Engineer: The target is a Uma2 family endonuclease from Nonomuraea: MATIEPKSESAADEPTTGRTVLPGAPPFTADDLLKFPDDGNRYELCNGSLLVSPAPTKLHQLVLYQLQRILDEAAPPELVLLSAVNLRVSDQDLYIPDFVVATEESLHTDELMFSPDELLLAVEVGSPSTSMRDEGLKTLAYAKAGIPGYWRIELAEEPTLYAYELTGDKYDPPAAYKAGSVAHLTTPFPVGFDPAELIRGRR

The starting design is a 70-residue minibinder: GLEIEFSLDRDSIQIILDDDDGNEVEVLSVEKEVDEDPDSNEFEVTVIFRLKGGVYTLIIDSDGNILEMQ

This is the structural model for those sequences.
């Protein structure tokens, strides 16, 4: 009987070093984002402040694929379902929601940007470790922008979907749907699914 | 623009900021926030600095990724 242990983690003892250049300073505008590098990061603006997110993981991409499939089956024909779109709330407020439900008519207004009144639903997919703070900012921003529905999906061992609905300029406390039971949602349209389906690969 | 050079370790933080002219930017504070999970090696660094009369905040994670600038 032989036991094999992994090699030492000695690389973790070295400091992380690097150099980067940011074009300009806050408050940033949508035009300033055109000057940022094409390095795989997502650059968003909240009241002129820069928010930077890394490229999405494979699991994040799987969740978006499953969400597209599920919603497309139930969606009315006048709605479109898009991933990783640009949402311009103002010149200093520009977001990239992971997924949106919008009107088909919105495809003909602006080539690159959605405006908030074109969206029925925005969806953010995150993790419990670091994204909660950033998603808190987006929860407030999307409500103030008047987006009727907002889904926040937390990925741990199992997904949890938090569904927000707008009343006035604020979202009501969310309904929470854990994996293992069918969520029955009405905004933006009637649809039912178990959040566990979001991480289920095809076999 | 702003040029940022960093060396990030759980025990030590070195950050050098230069403006477009190569002049060193005045750093007002550097603070490190460690993850509450004791098994985690993650931390965030918050740098407050002055550039051309304005005061700004830069947040960097332990992997050297810029998270925020306000």

Where do they meet?

Analyst: Every structure and outcome here is a model's prediction, not a measurement. The binder's first strand pairs with target residues T16 to L22, and its sixth strand forms backbone hydrogen bonds with target L50 and V52. Binder Y56 and M69 rest against target A25 and P26, while binder E44 forms a salt bridge with target R133.

Engineer: With that as the baseline, what happens to binding with L to P at binder position 8 and E to R at 44?

Analyst: It is predicted to fall sharply, with no reliable pose. Proline lacks an amide hydrogen, so it may disrupt the backbone pairing of L8 with target T16. Arginine could repel target R133. Either mutation might be responsible.

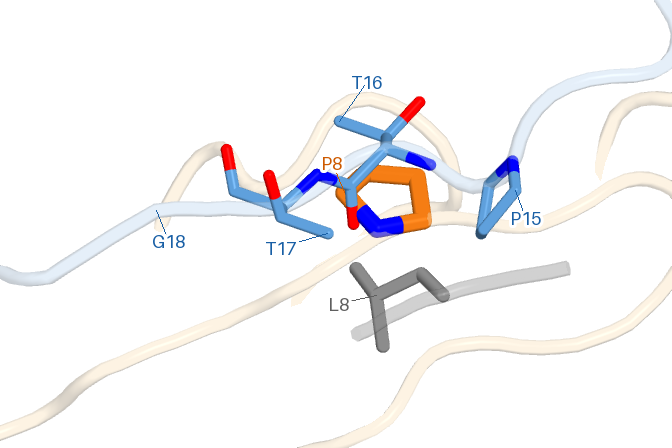
L to P at position 8, overlaid on the earlier pose near target P15 to G18, with the old side chain gray, the new one orange and target residues blue. Dashes in these pictures mark polar contacts in a single prediction; the text counts only contacts that most of the models share.

Engineer: Do I to R at position 4 and I to V at 66 bring stronger binding?

Analyst: No, predicted binding weakens. Both isoleucines lie against target L22, and I66 also touches target T20. The variant's placement is uncertain, but adding a charge and shortening a side chain may spoil this nonpolar patch.

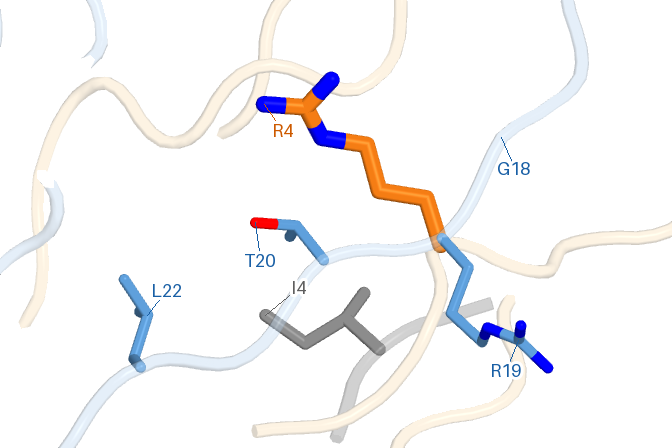
I to R at position 4, overlaid on the earlier pose near target G18, R19, T20 and L22.

Engineer: Does F to W at position 6 make a poorer binder?

Analyst: No, an equivalent one in the model. Tryptophan keeps the packing along target T16 to G18 and the backbone bond to G18. It adds a hydrogen bond to target T20 without evident benefit, so F6 stays.

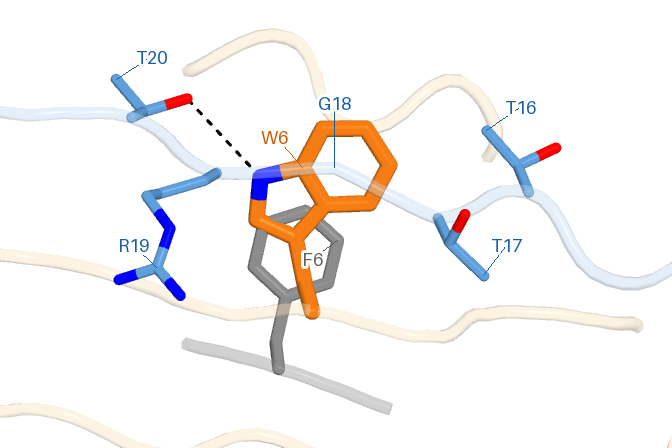
F to W at position 6, beside target T16 to T20.

Engineer: Quick question: does G to Q at position 64 improve binding?

Analyst: No, it is expected to bind far worse, and no dependable pose emerges. G64, in the sixth strand, only grazes target T16. Glutamine may not fit there, or the backbone may need a shape that glycine adopts more easily.

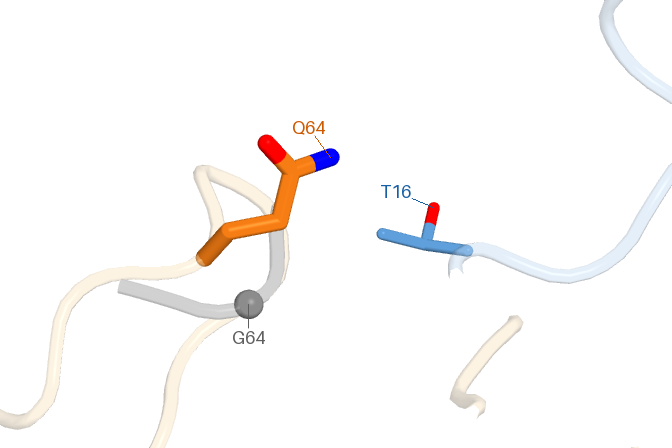
G to Q at position 64, overlaid on the earlier pose near target T16.

Engineer: I'm curious whether I to F at position 4 with L to H at 58 holds the target more firmly.

Analyst: No, far less firmly, by prediction. I4 sits against target L22, which L58 brushes from the fifth strand. The new contacts are unresolved, but phenylalanine could crowd that spot, and the more polar histidine could unsettle the binder's own packing.

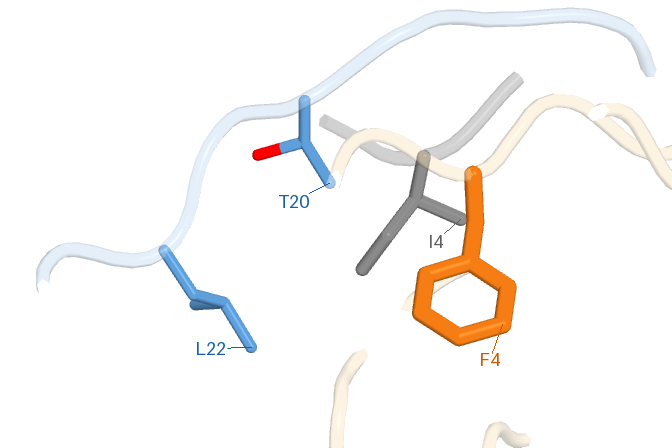
I to F at position 4, overlaid on the earlier pose near target T20 and L22.

Engineer: Is E to V at position 44 an upgrade?

Analyst: Yes, a large predicted upgrade, and it becomes the baseline. The salt bridge to target R133 disappears, and valine makes no lasting target contact. Binder L2 gains packing on target G24, and binder S62 a hydrogen bond to target T16, while binder I4, F6 and D9 lose some packing. These contacts don't readily explain the gain. Valine favors strands, so it may steady the fourth strand, where it sits.

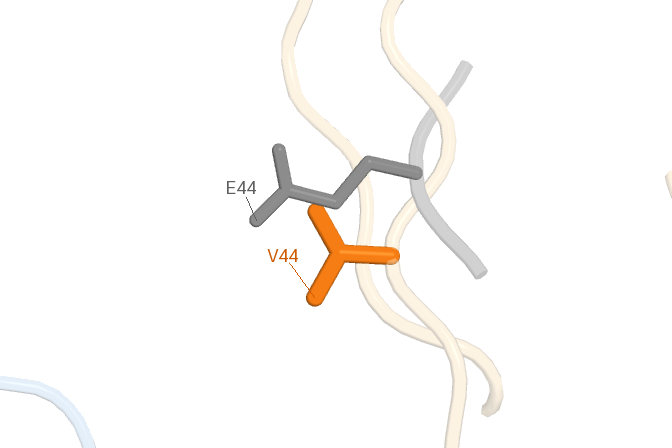
E to V at position 44, with the old binder overlaid on the new pose and no target residue near enough to draw.

Engineer: What happens with V to D at position 25 and M to V at 69?

Analyst: Computed binding drops steeply. Loop position 25 has no stable target contact either way. V69 keeps the backbone bond to target L50 and contact with F28, but trades target A25 and P26 for packing on L22 and L50. Methionine's reach may matter, though this step cannot separate that from the added loop charge.

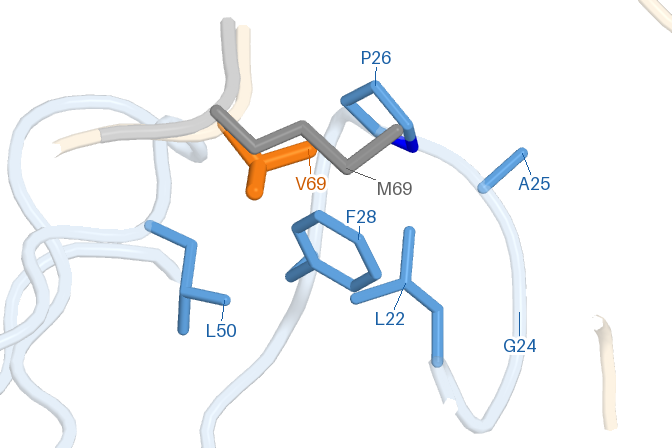
M to V at position 69, among target L22, G24, A25, P26, F28 and L50.

Engineer: Does E to F at position 24 strengthen binding?

Analyst: No, modelled binding weakens greatly. E24 lies in a loop touching target M1, and the variant cannot be placed with confidence. An aromatic ring may suit that loop poorly, but the contacts leave the cause open.

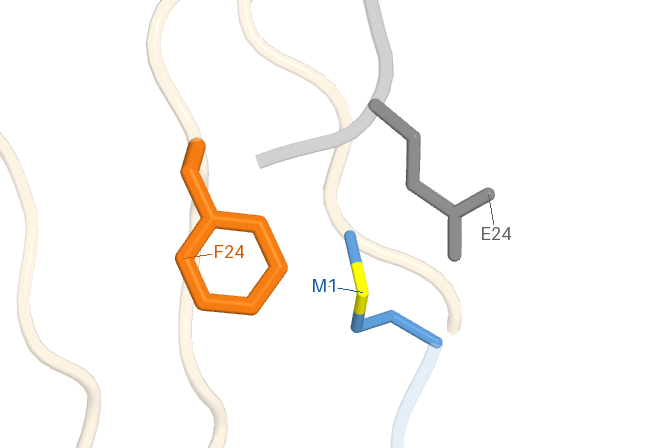
E to F at position 24, overlaid on the earlier pose near target M1.

Engineer: Is the variant with L to F at position 8 a poorer binder?

Analyst: No, it is predicted to be better, and F8 joins the baseline. The backbone bond to target T16 remains, and the residue now packs against that threonine too. The broader ring plausibly covers surface that leucine misses.

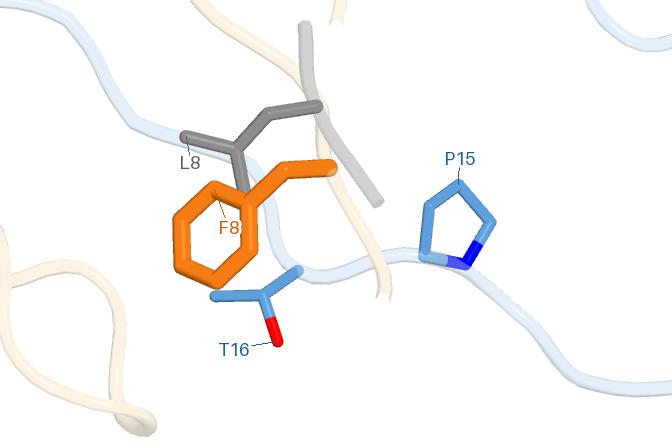
L to F at position 8, beside target P15 and T16.

Engineer: Do E to Y at position 24 and V to W at 25 make it bind better?

Analyst: No, the prediction is far worse, with no trustworthy pose. Neither loop residue holds a steady target contact in this baseline, so lost contacts are no explanation. As with F24, aromatic bulk may disturb the loop.

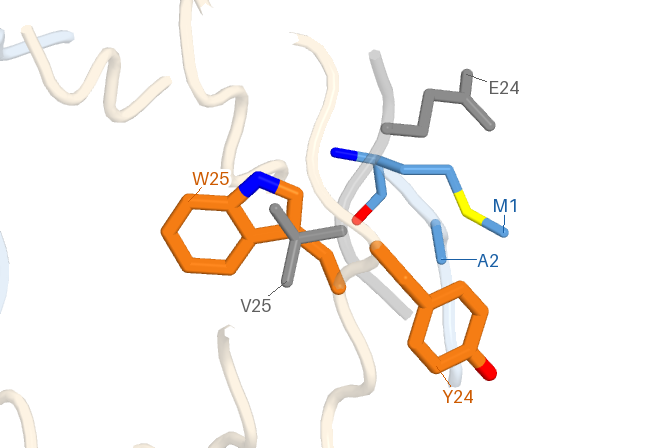
E to Y at position 24 and V to W at 25, overlaid on the earlier pose near target M1 and A2.

Engineer: I wonder whether E to L at position 68 leaves the target more firmly bound.

Analyst: No, about as firmly in the model, so the baseline stands. E68 lies against target L51, whereas leucine meets target P26 and F28 and bonds to L50 through the backbone. The pose shifts, and binder I4 replaces L2 in pairing with target L22. Gains and losses may cancel.

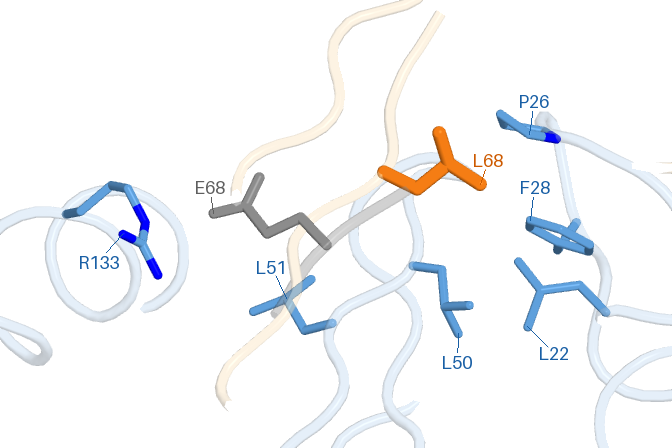
E to L at position 68, with target L22, P26, F28, L50, L51 and R133.

Engineer: Is F to T at position 8 with V to I at 25 an upgrade?

Analyst: No, a predicted downgrade. Threonine preserves the backbone bond to target T16 but loses the packing, consistent with a larger side chain helping there. I25 makes no steady target contact, though it could contribute indirectly. New contacts elsewhere, including a salt bridge from binder E5 to target R19, don't appear to compensate.

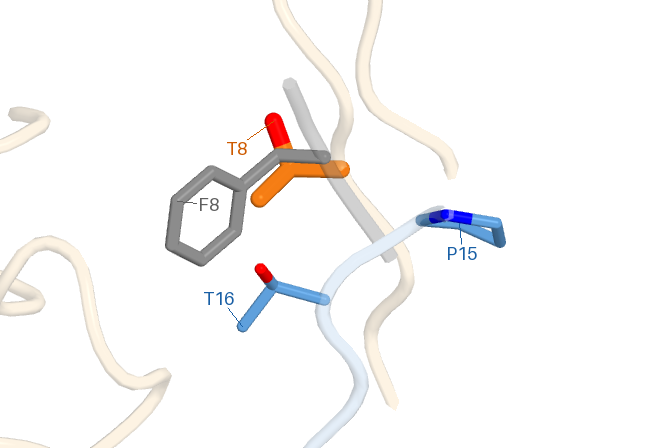
F to T at position 8, beside target P15 and T16.

Engineer: What happens with E to V at position 42 and E to L at 68?

Analyst: Predicted binding rises greatly, and both enter the baseline. E42 has no lasting target contact, but V42 reaches from its loop to target P128, S129 and M132. The pose shifts, bringing binder E33 and V44 against M132 too. L68 trades target L51 for P26 and a backbone bond to L50. Since L68 alone changes little, valine's fit against the helix's nonpolar proline and methionine probably matters, though it may depend on L68.

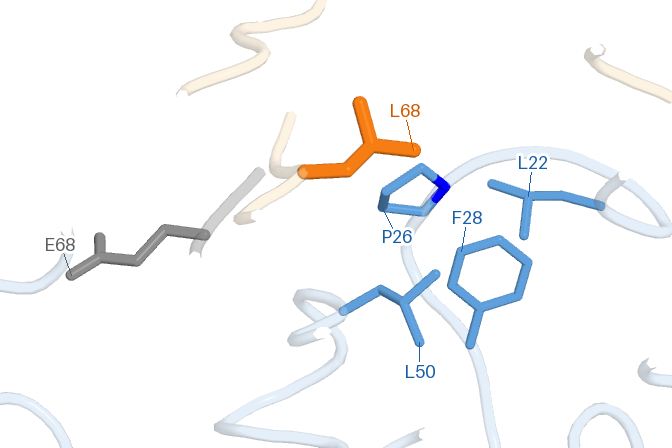
E to L at position 68, with the old binder overlaid on the new pose near target L22, P26, F28 and L50.

Engineer: Does D to E at position 11 bring stronger binding?

Analyst: No, computed binding roughly matches the baseline, so D11 stays. The charge is unchanged, and neither residue engages the target consistently from this loop.

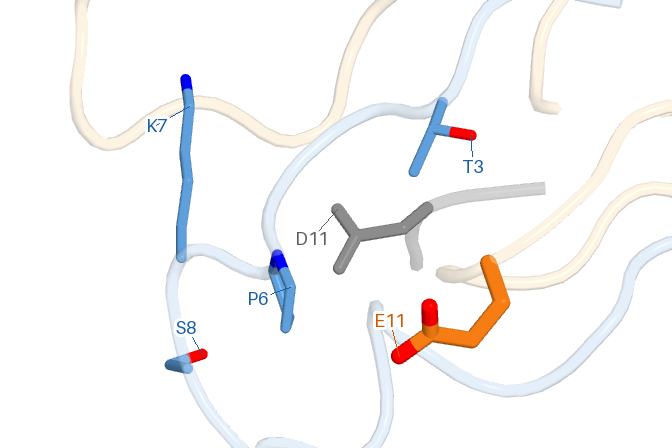
D to E at position 11, with target T3, P6, K7 and S8.

Engineer: Do F to S at position 6 and F to L at 8 make a poorer binder?

Analyst: Yes, far poorer by prediction. Both keep their backbone bonds, but serine loses the packing along target T16 to G18, and some contacts with the target helix also go. Losing the ring at 6 is a plausible cause, although leucine also trails phenylalanine at 8 in an earlier step.

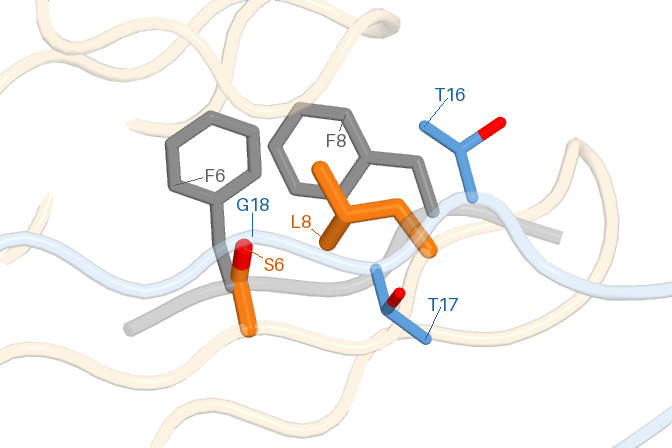
F to S at position 6 and F to L at 8, beside target T16, T17 and G18.

Engineer: Which design comes out best overall?

Analyst: The one carrying F8, V42, V44 and L68, with a confidently modelled interface and far better predicted binding than the start: GLEIEFSFDRDSIQIILDDDDGNEVEVLSVEKEVDEDPDSNVFVVTVIFRLKGGVYTLIIDSDGNILLMQ

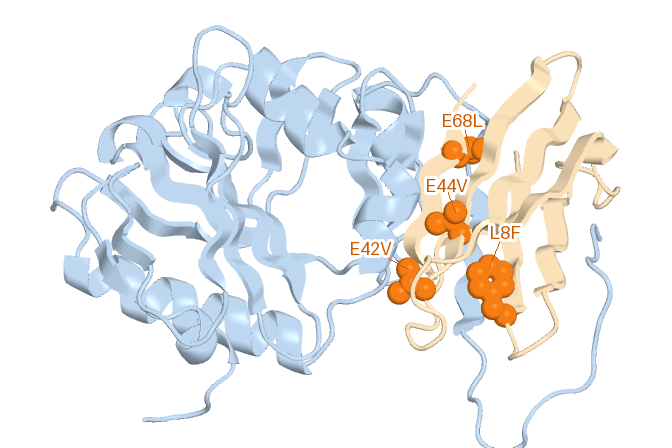
The whole final complex, with the target pale blue, the binder pale orange and side chains that differ from the start as orange spheres.

Engineer: What does this target want from a binder?

Analyst: The predictions favor a first strand paired along target T16 to L22, with isoleucine retained at binder position 4, an aromatic ring at 6 and phenylalanine at 8. The sixth strand pairs with target V52 and L50 through binder I66 and L68. Facing the target helix around M132 and R133, they favor valine over glutamate at 42 and 44, while binder D61 and D63 hydrogen-bond to target S129.

They argue against glutamine in place of G64 and aromatics in the loop at 24. Less certainly, because these mutations come in pairs, they disfavor proline or threonine at 8, serine at 6, arginine or phenylalanine at 4, and valine at 69.